A tryptophan forms the floor of the pocket in FK506-binding protein 1, the target of this 65-residue helical minibinder. Other aromatic residues line the walls, and a proline-rich loop runs along the rim.

Target sequence: MGVTVENISAGDGKTFPQPGDSVTIHYVGTLLDGSKFDSSRDRGTPFVCRIGQGQVIRGWDEGVPQLSIGQKANLICTPDYAYGARGFPPVIPPNSTLKFEVELLKIN

Starting binder: SVEEIRMGLEAARENLRKPLLRPHMEKLKGAIRKEVEDEGLKEEFLEELEEIIEEHEEVQAALNQ

The structures and the effects on binding all come from computation, so read them as plausible estimates rather than measurements. Each trial makes one change to the template, the best design so far. The first template is the starting binder, which cannot be placed on the target with confidence.

What does M7S, in the binder's first helix, do to the predicted strength of the complex?

Result: It weakens it. Serine is shorter and more polar than methionine, and generally less suited to a helix. Neither design has a reliable placement, however, so contacts cannot explain the loss.

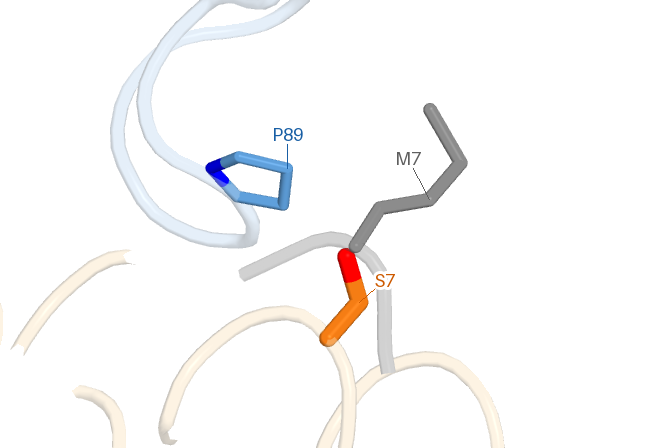
M7S is shown with target P89, with the old side chain gray, the new one orange and target residues blue, as in every close-up. Dashes in these pictures mark polar contacts in a single prediction; the description keeps to bonds found in a majority of the models.

Can you tell whether L20P, in the binder's second helix, improves the predicted affinity?

Result: No, it drops. Again there is no trustworthy pose to inspect. Proline restricts the backbone and lacks leucine's reach, and either property could be responsible.

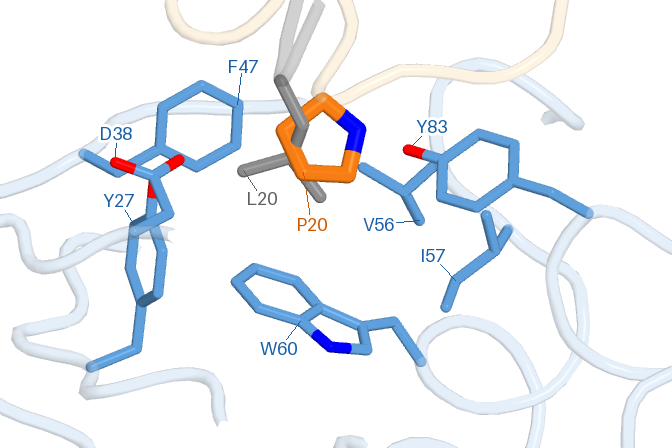
L20P is shown with target residues including Y27, F47, V56 and W60.

If we make K18N, in the loop between those helices, do we lose predicted affinity?

Result: No, we gain a great deal, and K18N enters the template. The binder now takes a definite position, with its N18 hydrogen-bonded to target Y83. A short, neutral amide probably suits this spot at the pocket's edge better than a long, charged lysine.

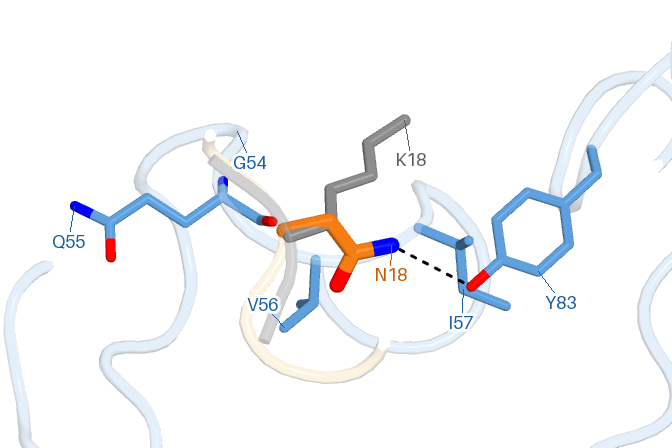
K18N is shown with target Q55, V56, I57 and Y83.

Relative to the template, is the E14R variant modelled as a tighter or a looser binder?

Result: Looser. In the first helix, binder E14 forms a salt bridge with target R86. Arginine still touches R86 but brings two positive charges together, and binder E10 also loses its bridge to that residue. Trading attraction for repulsion is the likely cost.

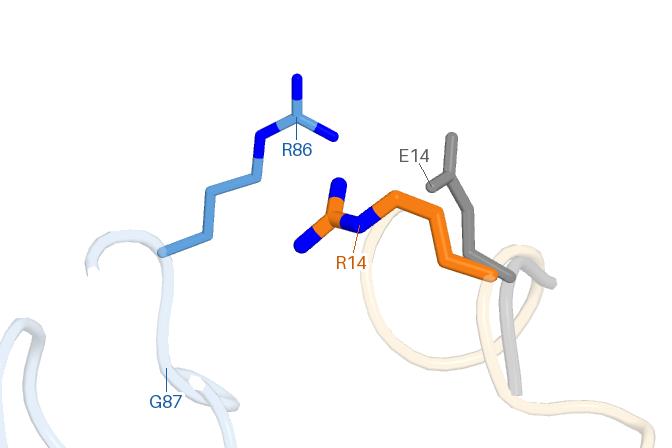
E14R is shown with target R86 and G87.

Suppose you are considering the G8V variant: should you expect it to bind better or worse than the template?

Result: Far worse. Binder G8, in the first helix, only grazes target F88 and P89, while valine presses against both. Some contacts appear along the second helix, but binder E4 loses target P90, M7 loses P89, and E10 loses its salt bridge to R86. The added bulk may push the first helix out of position.

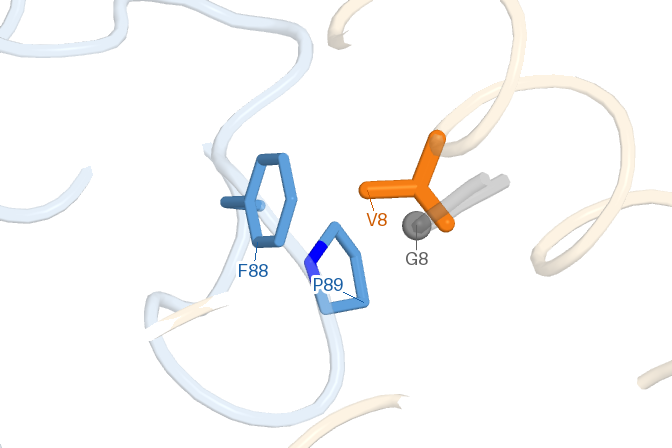
G8V is shown with target F88 and P89.

Is the computed effect of L20Y on affinity positive, negative or null?

Result: Strongly negative. Binder L20 reaches into the pocket to meet target Y27, F47 and the floor tryptophan, W60. With tyrosine, the binder can no longer be placed reliably. A large, rigid ring probably fits this space poorly, and its hydroxyl would also need a partner.

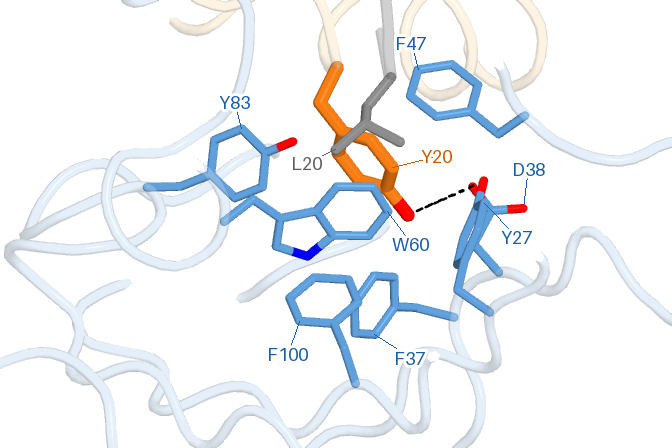
L20Y is shown with target residues including Y27, F47, W60 and F100.

What does A11L do to the modelled strength of the complex?

Result: It weakens it greatly. Binder A11, in the first helix, rests against target R86 and F88, and leucine keeps both while adding P89. In the second helix, binder L28 shifts from target F88 to P90, and A31 loses P90. Leucine's particular shape may disturb how the two helices share this loop.

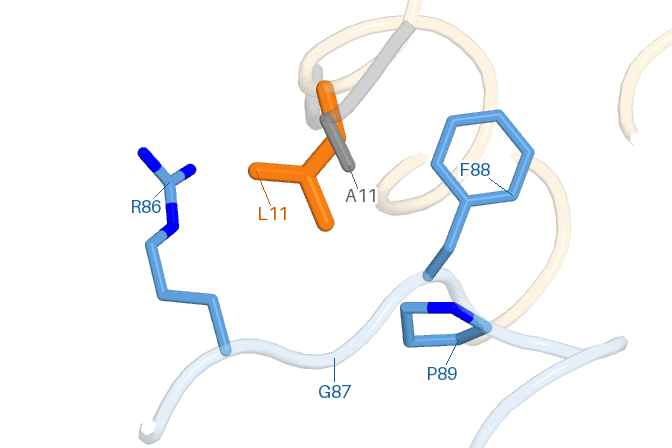
A11L is shown with target R86, G87, F88 and P89.

Would you say that N18I improves the predicted affinity?

Result: No, it drops sharply. Isoleucine's side chain cannot make the hydrogen bond that binder N18 offers target Y83, and the pose becomes uncertain. Losing that polar link is a plausible cause, and branching so near the backbone may also strain the binder's loop.

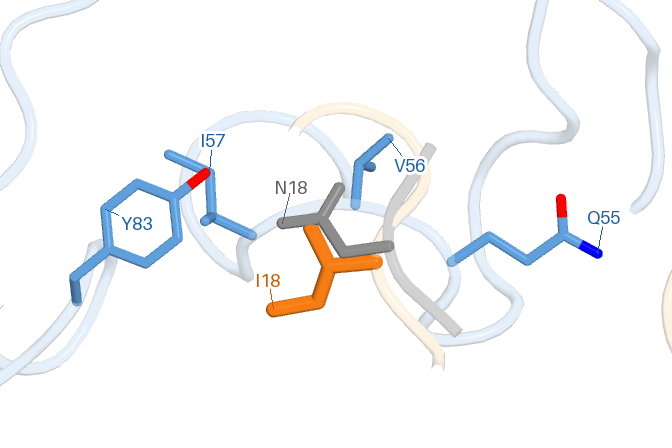
N18I is shown with target Q55, V56, I57 and Y83.

If we make L20F, does the computed affinity suffer?

Result: Yes, badly. Phenylalanine keeps leucine's contacts with target Y27, F47 and W60 and adds V56. At the rim, though, binder E4, L28 and A31 lose target P89, F88 and P90, respectively. Since tyrosine also fares poorly, an aromatic ring here seems to keep the rest of the binder from seating well.

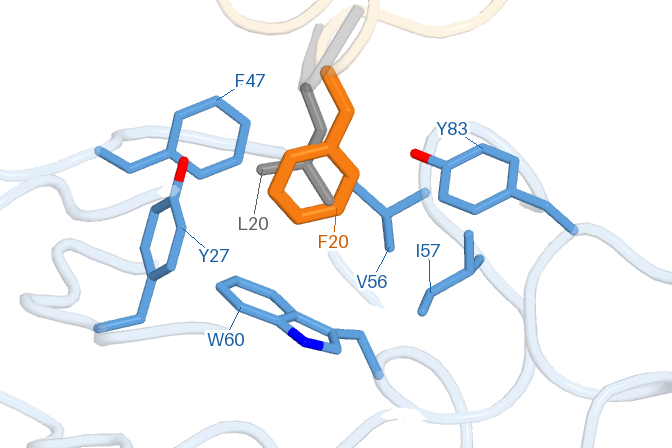
L20F is shown with target Y27, F47, V56 and W60.

Compared with the template, is the N18S variant predicted to bind more tightly or more loosely?

Result: Much more loosely. The template's hydrogen bond from binder N18 to target Y83 gives way to a complex with no dependable arrangement. Serine can form hydrogen bonds but may be too short to make this one, so polarity alone appears insufficient.

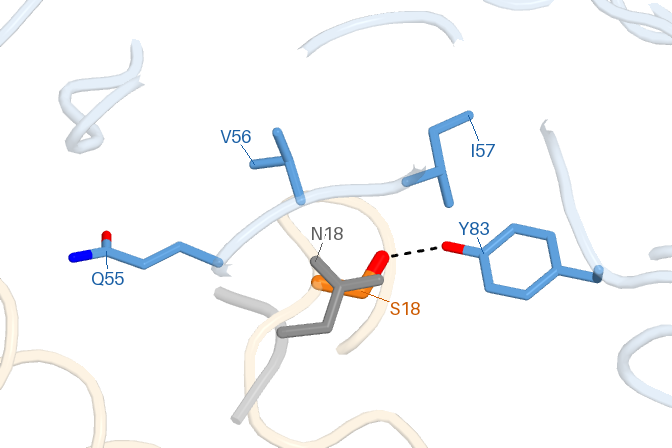
N18S is shown with target Q55, V56, I57 and Y83.

If you were ordering the H24L variant, would you expect better or worse binding than the template's?

Result: Far better, and H24L joins K18N in the template. In the second helix, binder H24 sits among target F37, Y83, F88 and I92 and hydrogen-bonds to Y83. Leucine keeps those neighbors without the bond. Binder N15 also comes against Y83, while E14 loses its salt bridge to target R86. This largely nonpolar patch probably prefers a side chain that is easier to take out of water.

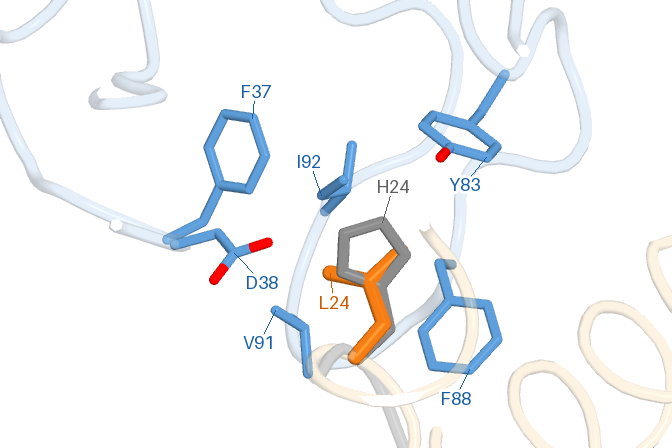
H24L is shown with target F37, Y83, F88 and I92.

Is the predicted effect of R17N on affinity positive, negative or null?

Result: About null, so the template keeps R17. This binder loop residue only brushes target Q53, G54 and Q55. Asparagine makes a hydrogen bond to the backbone of G54, but binder L63 loses touch with Q55. The gain and loss may cancel.

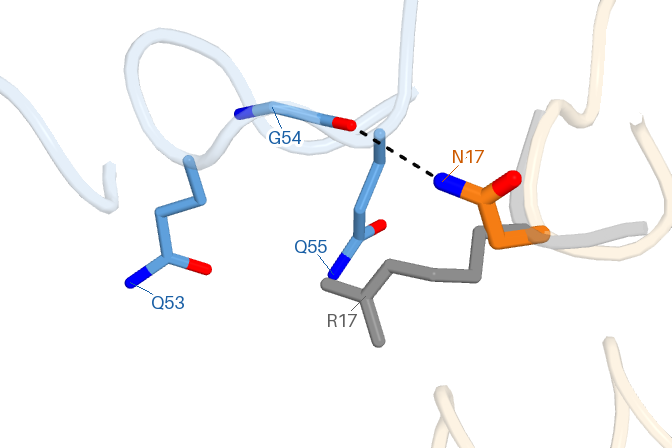
R17N is shown with target Q53, G54 and Q55.

What does A11F do to the computed strength of the complex?

Result: Nothing notable, and A11 stays. Phenylalanine retains target R86 and F88 and reaches Y83, which loses its contact with binder N15 and its hydrogen bond with N18. Meanwhile binder N18 meets target Q55, I5 meets P90, and E14 replaces E10 in the salt bridge to R86. These exchanges seem to balance. Size alone thus does not explain A11L, although that trial uses an earlier template.

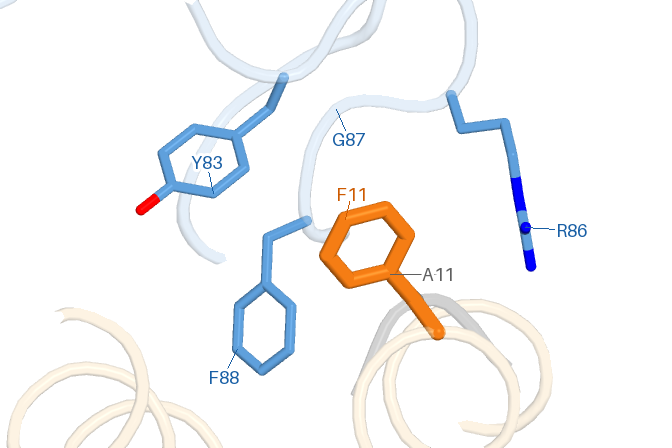
A11F is shown with target Y83, R86, G87 and F88.

Do you think E4D improves the modelled affinity?

Result: No, it holds steady, and E4 stays. Near the start of the binder's first helix, glutamate and aspartate both lie against target P89 and P90. Shortening the side chain preserves its charge and its partners, which fits the outcome.

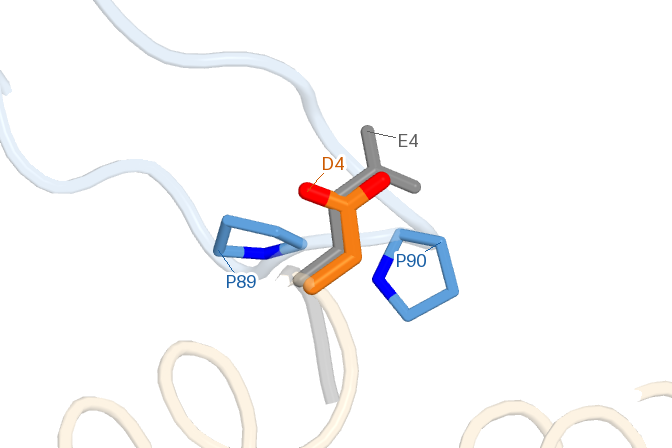
E4D is shown with target P89 and P90.

If we make A31E, do we give up any predicted affinity?

Result: No, it is about the same, and the template is unchanged. Binder A31, in the second helix, touches target P90, and so does glutamate. Presumably the charged tip can remain in water while the carbon stem meets the proline.

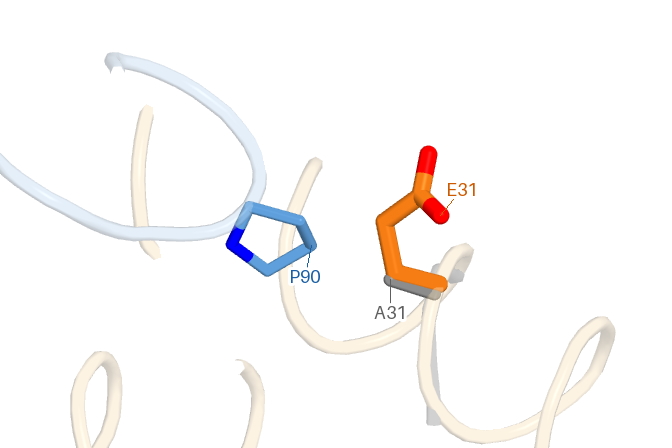
A31E is shown with target P90.

Next to the template, is the E4V variant computed to be a tighter or a looser binder?

Result: Neither, so E4 stays again. Valine contacts target P89 and P90 just as glutamate does. Together with E4D, this suggests that binder position 4 depends little on charge or exact length.

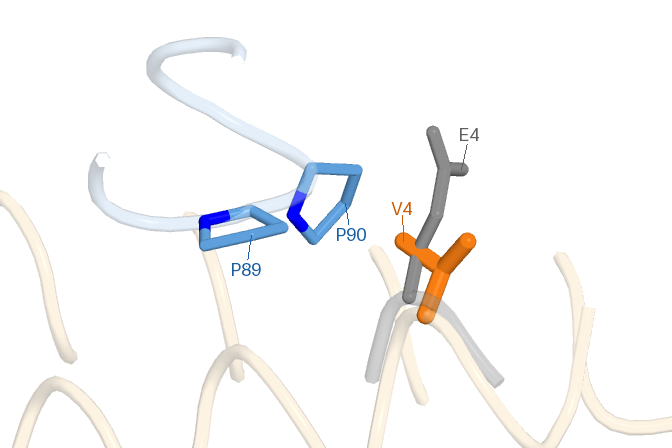
E4V is shown with target P89 and P90.

Offered the K27I variant, should you expect it to bind better or worse than the template?

Result: Far worse. In the binder's second helix, both lysine and isoleucine lean on target V91. Binder A31 loses target P90, while E14 gains contact with R86. These modest shifts do not explain so large a drop, though a flexible lysine may fit where a branched side chain cannot.

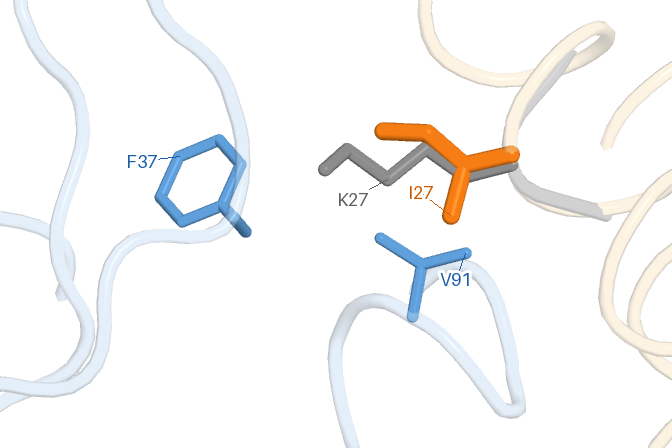
K27I is shown with target F37 and V91.

Is the modelled effect of L21A on affinity positive, negative or null?

Result: Positive, and L21A is carried into the template. Binder L21, in the second helix, presses on target F88, whereas alanine only skims F88 and Y83. Binder L28 also leaves F88, but I5 gains target P90, and E14 settles against R86 and restores its salt bridge. Removing bulk may let the first helix sit more favorably along the rim.

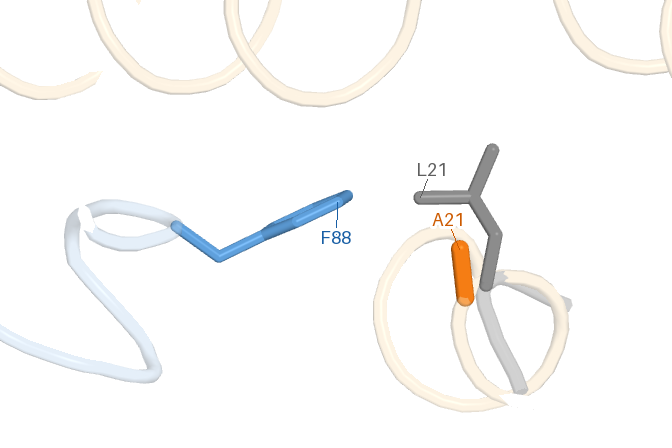
L21A is shown with target F88.

What does N18Y do to the predicted strength of the complex?

Result: It weakens it. Tyrosine spreads across target Q55, V56, I57 and Y83, but gives up asparagine's hydrogen bond to Y83. Binder P19 and L20 lose target V56, and binder L63 loses Q55. The ring appears to win its contacts at the expense of other binder residues.

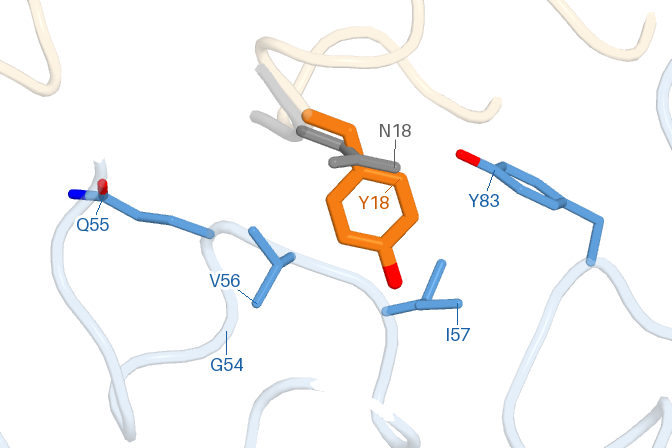
N18Y is shown with target Q55, V56, I57 and Y83.

The best design in the series carries K18N, L21A and H24L. It ranks far above the start, and its interface is predicted with confidence.

Final binder: SVEEIRMGLEAARENLRNPLARPLMEKLKGAIRKEVEDEGLKEEFLEELEEIIEEHEEVQAALNQ

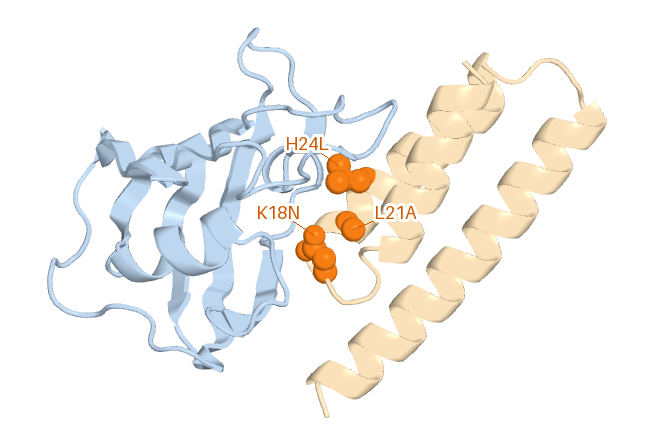
The whole final complex is shown with the target pale blue, the binder pale orange and the side chains that differ from the start as orange spheres.

Against this target, the predictions favor an interface built on binder positions 18, 20 and 24. Asparagine at 18 hydrogen-bonds to target Y83 and outranks lysine, isoleucine, serine and tyrosine. Leucine at 20 fills the pocket formed by target Y27, F47, V56 and W60, and leucine at 24 covers target F37, Y83, F88 and I92.

Around that core, they favor glutamate at binder position 14 opposite target R86, methionine at 7 beside P89, and lysine at 27 against F37 and V91. Near target F88 they prefer small residues, glycine at 8 and alanine at 21. Alanine suffices at 11, and binder positions 4, 17 and 31 tolerate the alternatives tried.

The changes to avoid in the binder, by these predictions, are an aromatic ring or proline at 20, a positive charge at 14, valine at 8, leucine at 11 and isoleucine at 27. Prefer a side chain that fits its own spot while leaving the rest of the binder seated.